Client: The target is a DUF1127 domain-containing protein from Roseobacteraceae, possibly just one domain of it: MAHIAHTAPTGFAPVALVRGLIADAQDYMARRKEYNRVMQELMSLNDRELNDVGLSRSDFHAIAVETAAQL

The starting nanobody, numbered sequentially like the target, is: QVQLQESGGGVVGPGGSLRLACAFSGRTSSIRAVAWFRQTPGEERDFVAAILIRFNGTSYGDFVEGRFTITRDNAKNTVNLQMNFLKPEDTADYYCAASGRESEDESTLYWGQGTQVTVSS

Folding the sequences together gives this model.
Amino acid sequence: MAHIAHTAPTGFAPVALVRGLIADAQDYMARRKEYNRVMQELMSLNDRELNDVGLSRSDFHAIAVETAAQL
Amino acid sequence: QVQLQESGGGVVGPGGSLRLACAFSGRTSSIRAVAWFRQTPGEERDFVAAILIRFNGTSYGDFVEGRFTITRDNAKNTVNLQMNFLKPEDTADYYCAASGRESEDESTLYWGQGTQVTVSS
């Protein structure tokens, strides 16, 4: 029966697996890019500017990680 | 050159919520970072939260413990502070501050007038 041959779905397991890995890699790269952008902005602020808004250089990594995680 | 105006303060019961806003006017393209501070009578200002304007990075004071969220609204030139699960010890005058960069070596700190938050027990 040609209809029973519907057991060969269009979504091949190898294709779906590769797409999942690509999406994971793209998510990782997007978070890395956001981390770097935030870190670069923080590093561009001088000590007075940081002090004025209550930021410390010891906080930079945590700020950048958290921001990238919420992407 | 930049003016800040806070709003959204008021009186609320314990466990309540308030949303503060800090509206910018003037030369707002120079602003790189905005922070909220709070002050109780006889004490120095405490850091509450900060946000980077260009890349949405945030930082919070330890006492916030996940209860507050700082966000920016590009369309309205505002920075907001959503305050949830408010406690009597959150009672204070809340001020926003903005760091505006005039050049690589020059920046100016701007302050708002403050908005009172009272959490009555």
């Amino acid at each position: 029966m040609a209809h029973i041959a519907h057991t060969a779905p269009t979504g091949f397991a190898p294709v779906a697996l590769v797409r999942g890995l690509i999406a994971d890699a793209q998510d990782y790269m997007a978070r890395r890019k956001e981390y770097n952008r935030v870190m670069q902005e923080l590093m561009s602020l001088n000590d007075r500017e940081l002090n004025d808004v209550g930021l410390s250089r010891s906080d930079f990594h945590a700020i950048a990680v958290e921001t990238a995680a919420q992407l | 050159q930049v003016q800040l105006q806070e709003s959204g303060g008021g009186v609320v019961g314990p466990g309540g919520s308030l949303r503060l806003a800090c509206a910018f006017s003037g030369r707002t393209s120079s602003i790189r970072a905005v922070a909220w501070f709070r002050q109780t009578p006889g004490e120095e200002r405490d850091f509450v939260a900060a946000i980077l304007i260009r890349f949405n990075g945030t930082s919070y004071g330890d006492f916030v413990e996940g209860r507050f969220t700082i966000t920016r609204d590009n369309a309205k030139n505002t920075v907001n502070l959503q305050m949830n699960f408010l406690k009597p010890e959150d009672t204070a005058d809340y001020y926003c501050a903005a760091s505006g960069r005039e050049s690589e070596d020059e920046s100016t700190l701007y302050w708002g007038q403050g908005t009172q938050v009272t959490v009555s027990s």

Consultant: All the structures and binding effects I describe are model predictions, not experimental findings.

Client: Does T58I disrupt the binder's association with the target?

Consultant: Yes, association is predicted to be disrupted. The binder's T58, in CDR2, only grazes the target's I63 and T67. Isoleucine swaps its hydroxyl for more hydrocarbon, and the variant cannot be placed reliably on the target. Such faint original contacts don't explain the decline.

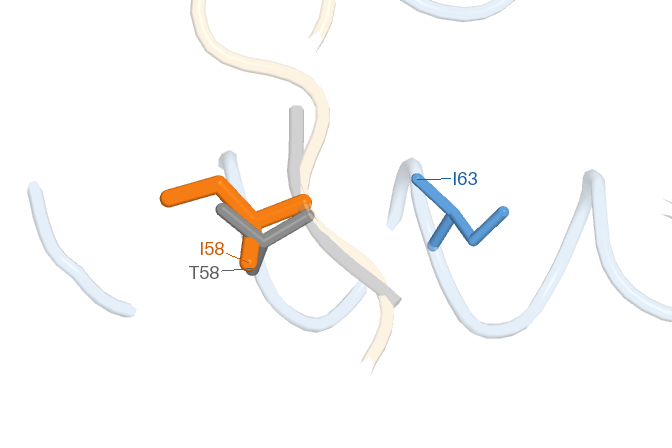
T58I near the target's I63, with the old side chain in gray, the new one in orange and target residues in blue. These views use one predicted model apiece and draw its polar contacts as dashes; the text counts only contacts that most of the models share.

Client: Would R32Y leave the binder binding the target any differently from the running best?

Consultant: Yes, more weakly, by prediction. R32 in CDR1 forms a salt bridge with the target's E41, while the tyrosine variant's position is uncertain. Tyrosine is uncharged, so losing that attraction is a plausible cause.

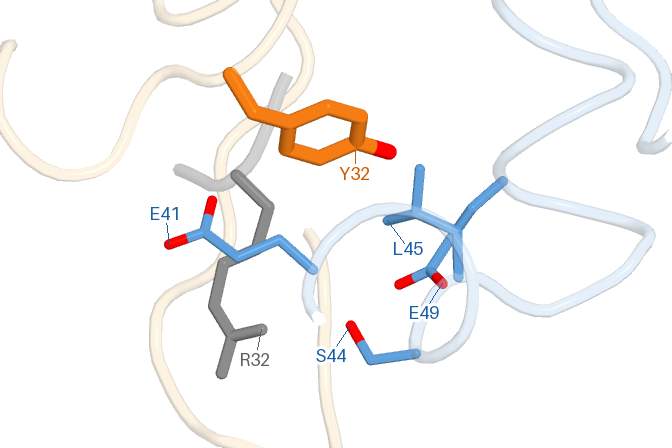
R32Y with the target's E41, S44, L45 and E49.

Client: Should I expect F55D to boost binding?

Consultant: No, expect a steep decline. F55 in CDR2 rests against the target's R37 and E41, and with aspartate no dependable complex emerges. Although aspartate could in principle pair with R37, it probably suffers from giving up nonpolar surface and bringing negative charge near E41.

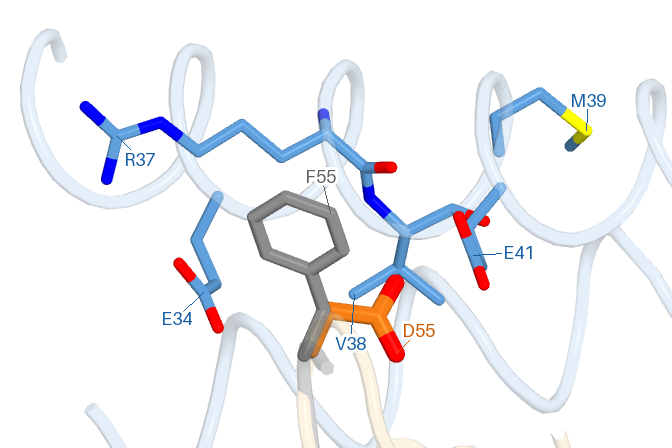
F55D laid onto the earlier design's pose, with the target's E34, R37, V38 and E41.

Client: Does L109N confer improved recognition of the target?

Consultant: Yes, predicted recognition improves. L109 in CDR3 lies against the target's D52. Asparagine keeps that contact and adds a hydrogen bond, which may help, since an amide can donate to a carboxylate and leucine cannot. Elsewhere, the binder's F55 gains contact with the target's V38, and R101 replaces S107 in packing against the target's E49, so the benefit may not be purely local. L109N joins the running best.

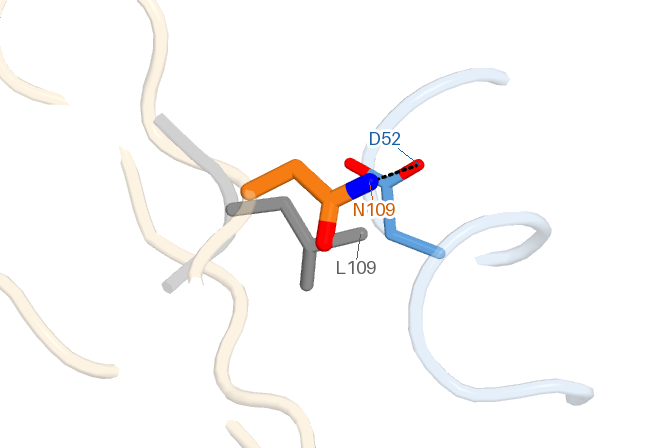
L109N beside the target's D52.

Client: Does G57Q disrupt association with the target?

Consultant: Yes, severe disruption is predicted. G57 in CDR2 just brushes the target's I63 and T67, and the glutamine variant has no trustworthy placement. There may be no room for a side chain, or the loop may need a backbone shape that only glycine adopts easily.

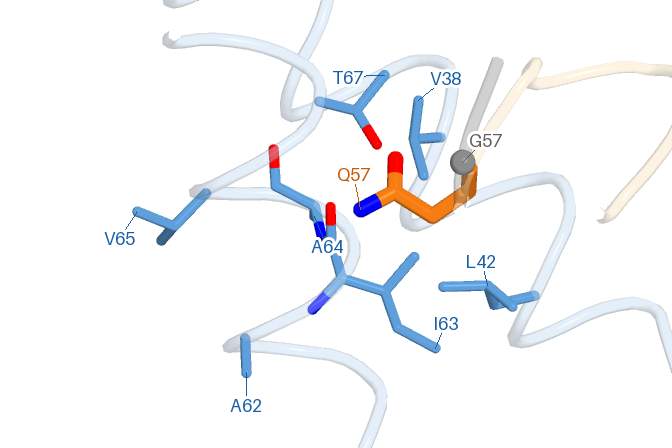
G57Q laid onto the earlier design's pose, with target residues including V38, L42, I63 and T67.

Client: Would G57A bind any differently from the running best?

Consultant: Yes, much more weakly in the model. Alanine adds only a methyl group where glycine skirts the target's I63 and T67, yet the binding arrangement becomes uncertain. That suggests glutamine's length was not the whole problem.

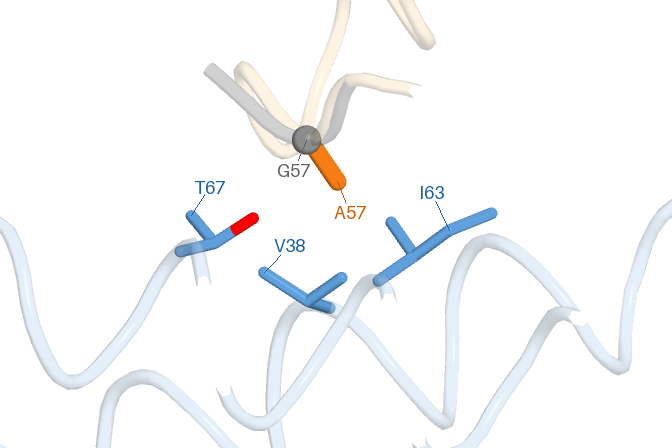
G57A laid onto the earlier design's pose, with the target's V38, I63 and T67.

Client: Should I expect a boost in binding from G57S?

Consultant: No, expect a large decline. Serine is small and could offer the target's T67 a hydrogen bond, but no reliable fit appears. Polarity evidently doesn't compensate for whatever glycine provides.

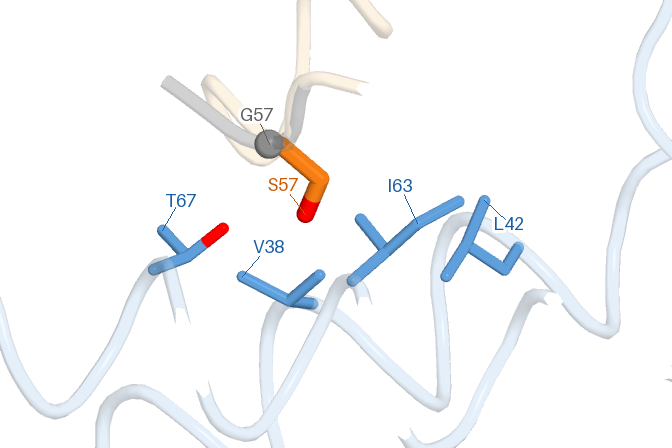
G57S laid onto the earlier design's pose, with the target's V38, L42, I63 and T67.

Client: Does G100E improve recognition of the target?

Consultant: No, predicted recognition worsens sharply. G100 in CDR3 makes only glancing contact with the target's E49, and the glutamate variant cannot be positioned with confidence. Repulsion between the two acids is one possible reason, and lost loop flexibility is another.

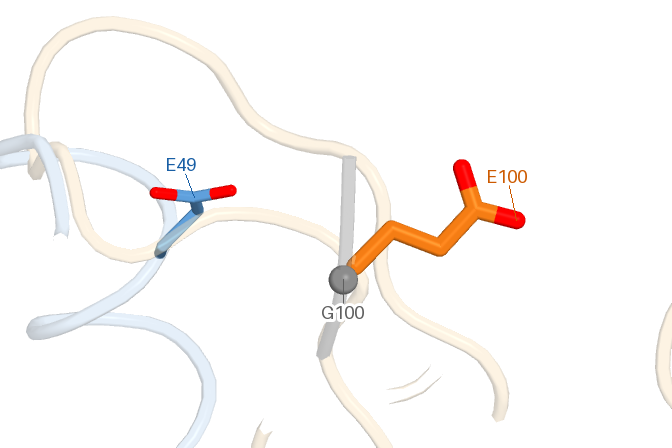
G100E laid onto the earlier design's pose, with the target's E49.

Client: Does N109E disrupt the binder's association?

Consultant: No, predicted association is essentially unaffected. Glutamate still lies against the target's D52, but trades asparagine's hydrogen bond for a nearby like charge. Meanwhile the binder's S99 gains a hydrogen bond and packing with D52, and S107 takes over from R101 in packing against the target's E49. These shifts may offset the repulsion. The running best keeps N109.

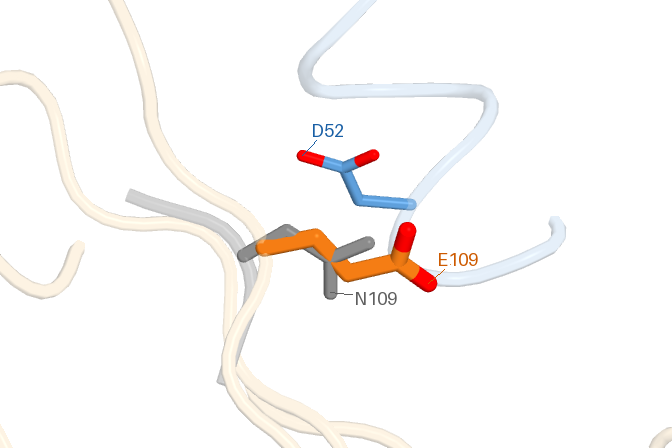
N109E beside the target's D52.

Client: Would G57Y bind the target differently from the running best?

Consultant: Yes, it is expected to bind far more weakly. An aromatic ring might seem a good partner for the target's I63, which glycine scarcely reaches, but the model finds no convincing complex. This fits a position intolerant of side chains, whatever their chemistry.

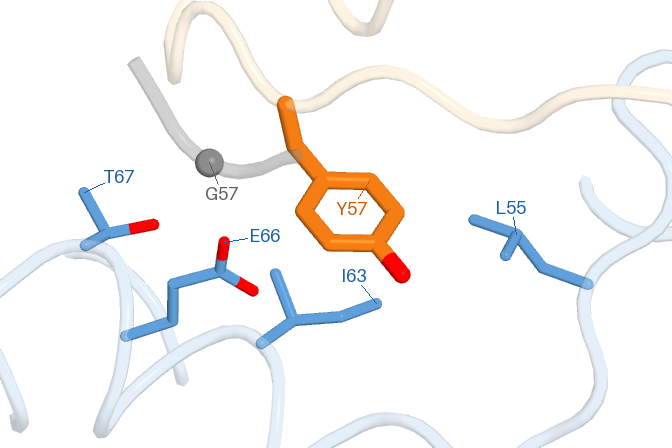
G57Y with the target's L55, I63, E66 and T67.

Client: Should I expect N56K to strengthen binding?

Consultant: No, expect a marked drop. N56 in CDR2 has only a faint contact with the target's T67, and with lysine the placement is unreliable. That contact doesn't explain the loss, though it cautions against assuming that positive charge always helps on a target with many acidic residues.

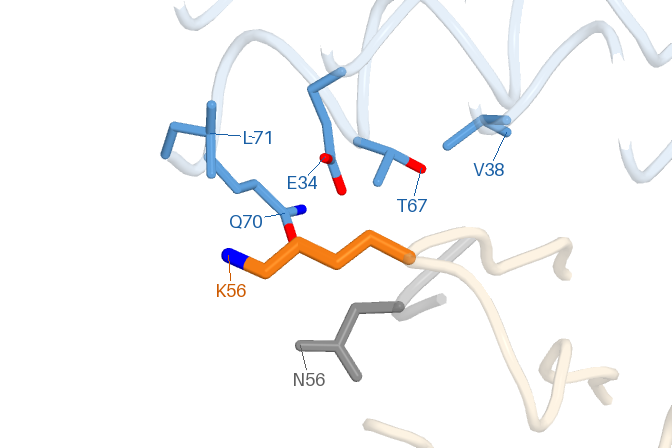
N56K laid onto the earlier design's pose, with the target's E34, V38, T67 and Q70.

Client: Does S99L confer better recognition?

Consultant: Yes, recognition is predicted to improve. S99 in CDR3 touches the target's E49 and hydrogen-bonds to its backbone. Leucine gives up that bond but packs against both E49 and the target's L45. The binder's S107 also gains packing and a hydrogen bond with E49, while its R32 loses contact with L45. Covering a hydrophobic target residue with leucine plausibly outweighs the lost bond. S99L is carried forward alongside L109N.

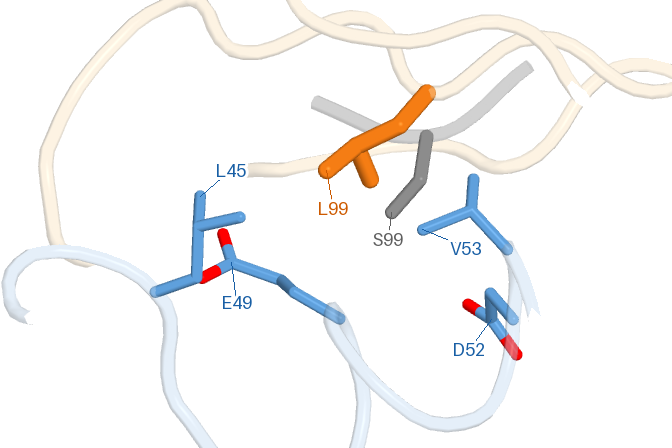
S99L with the target's L45, E49, D52 and V53.

Client: Does R32Q disrupt association with the target?

Consultant: Yes, the predicted disruption is severe. The salt bridge from the binder's R32 to the target's E41 is gone, and no dependable arrangement replaces it. Glutamine can hydrogen-bond, but it is shorter and neutral. Together with tyrosine, it suggests that arginine's charge and reach matter here.

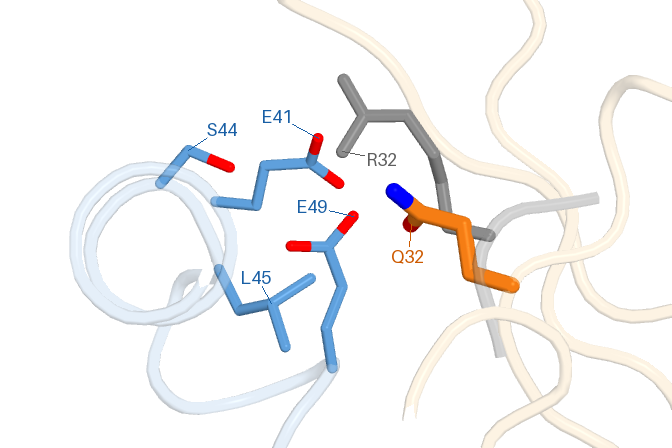
R32Q with the target's E41, S44, L45 and E49.

Client: Would N109Y bind any differently from the running best?

Consultant: Yes, far more weakly, according to the prediction. In the running best, N109 now rests against the target's D52 without the earlier hydrogen bond. The tyrosine variant has no well-defined position on the target. Since leucine, asparagine and glutamate all fit here, the large, rigid ring is the likely difficulty.

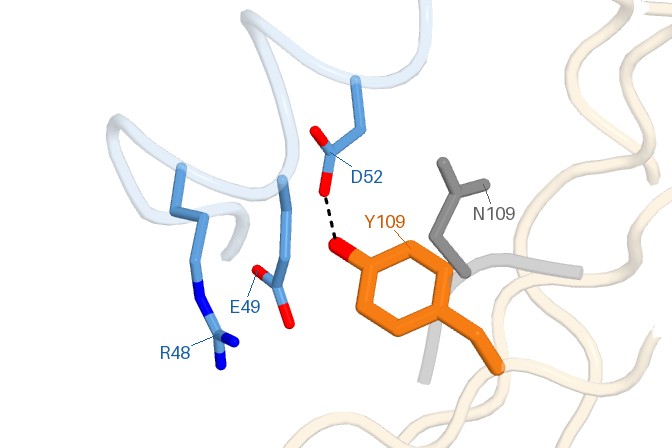
N109Y with the target's R48, E49 and D52.

Client: Should I expect R54M to boost binding?

Consultant: No, expect a substantial decline. R54 in CDR2 supplies another salt bridge to the target's E41. Methionine keeps a long, flexible chain but drops the charge, and the complex becomes uncertain. I infer that E41 is best met by both binder arginines, R32 and R54.

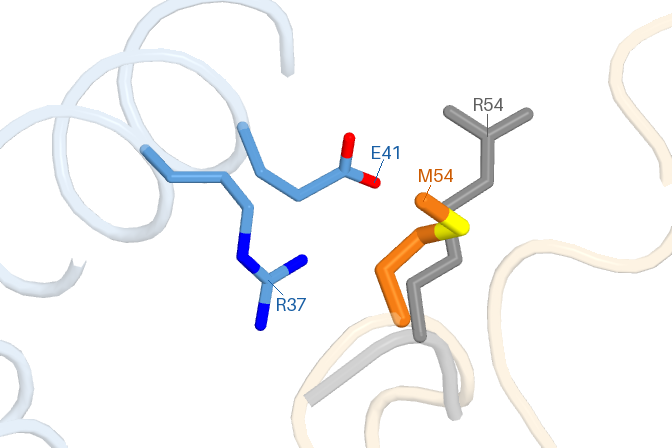
R54M with the target's R37 and E41.

Client: Does F55V confer improved recognition of the target?

Consultant: Yes, modelled recognition improves. Valine keeps phenylalanine's contacts with the target's R37, V38 and E41. Nearby, the binder's R54 gains packing against E41 and its N56 forms a hydrogen bond to the target's E34, although framework residue F37 loses contact with the target's G54. A smaller side chain may let CDR2 settle more closely while retaining the nonpolar character that aspartate lacked. F55V joins L109N and S99L in the running best.

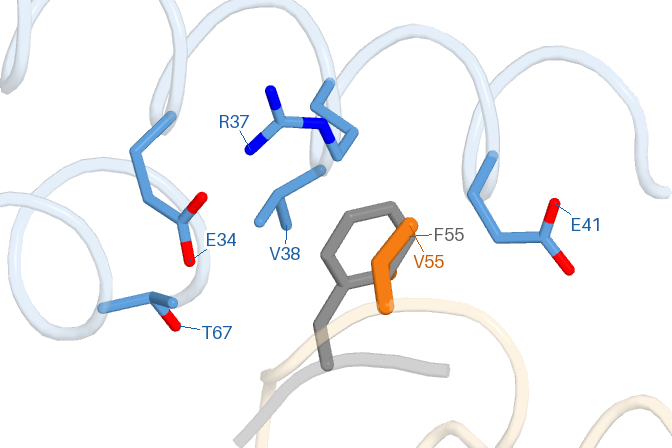
F55V with the target's E34, R37, V38 and E41.

Client: Does G57R disrupt the association?

Consultant: Yes, it is predicted to be badly disrupted. Glycine still only skims the target's I63 and T67, and the arginine variant cannot be docked convincingly. Even with valine at binder position 55, this spot seems to need glycine's small size or backbone freedom.

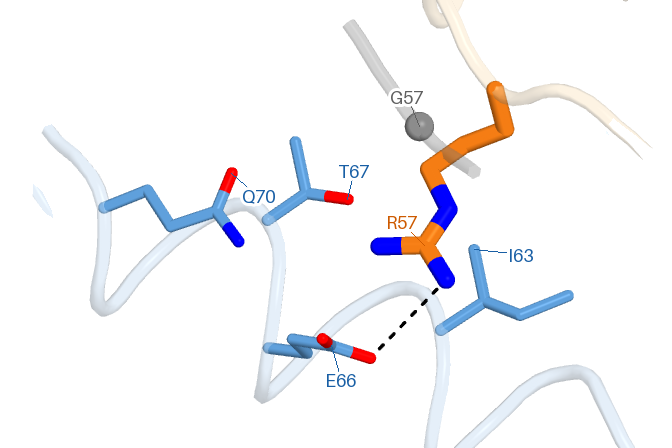
G57R with the target's I63, E66, T67 and Q70.

Client: With S99L and F55V in place, would N109E bind any differently from the running best?

Consultant: No, essentially no differently in the prediction. Both side chains lie against the target's D52, and glutamate again brings like charges together. Leucine at binder position 99 cannot supply serine's side-chain hydrogen bond, so that compensation appears unnecessary, and the contacts don't explain the tolerance. N109 stays.

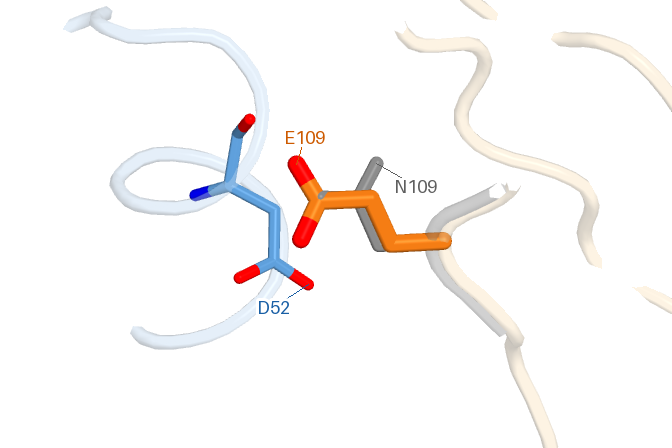
N109E beside the target's D52, in the design carrying S99L and F55V.

Client: Should I expect N109L to boost binding?

Consultant: No, expect no real change. Restoring the original leucine preserves the contact with the target's D52, and neither residue hydrogen-bonds to it in this setting. Asparagine's earlier advantage therefore seems to depend on the surrounding residues. The running best retains N109.

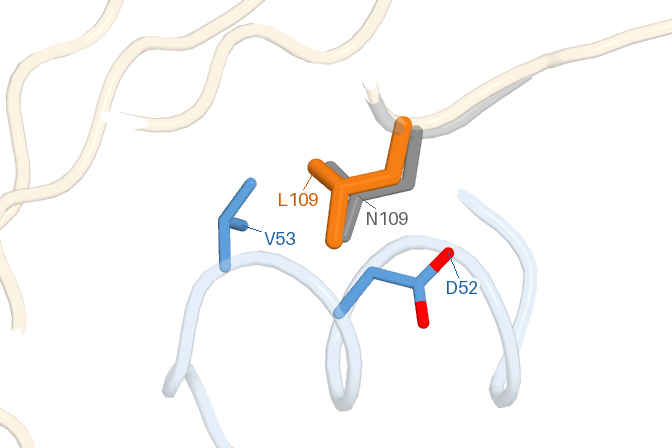
N109L with the target's D52 and V53.

Client: Which design is best overall?

Consultant: The one carrying F55V, S99L and L109N. It is predicted to bind far better than the start, with a confidently modelled interface: QVQLQESGGGVVGPGGSLRLACAFSGRTSSIRAVAWFRQTPGEERDFVAAILIRVNGTSYGDFVEGRFTITRDNAKNTVNLQMNFLKPEDTADYYCAALGRESEDESTNYWGQGTQVTVSS

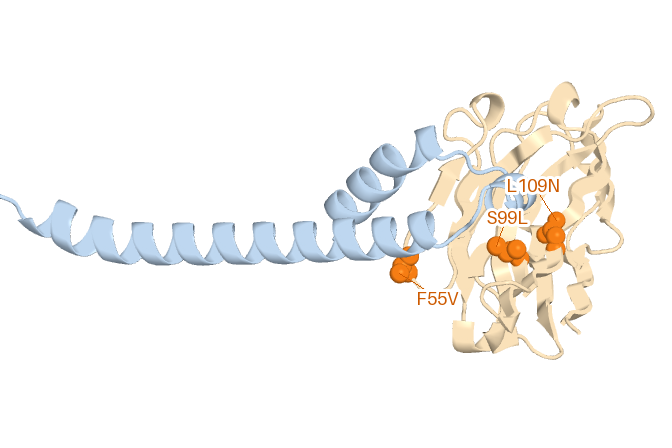
The whole final complex, with the target in pale blue, the binder in pale orange and the side chains that differ from the start as orange spheres.

Client: What does this target want from a binder?

Consultant: The predictions favor positive charge aimed at its acidic helical residues. Binder R32 and R54 both pair with the target's E41, and each neutral replacement lowered predicted binding. Binder R101 pairs with the target's E49, while S107 hydrogen-bonds to R48 and E49, though neither binder position was varied.

They also favor nonpolar packing, with a compact valine at binder position 55 against the target's R37, V38 and E41, and leucine at 99 against L45 and E49. Among the untested supporting contacts, binder A33, A35 and F37 meet the target's V53, F47 meets G54, A50 meets L55, L52 meets L42, and S59 meets I63.

On the binder, the predictions favor keeping glycine at 57 and 100, threonine at 58, and asparagine at 56, where it reaches the target's E34. Position 109, beside the target's D52, accepts medium-sized side chains of varied chemistry. Avoid tyrosine there, acids at 55 or 100, lysine at 56, isoleucine at 58 and added side chains at 57: a residue that hardly contacts the target is not necessarily free to change.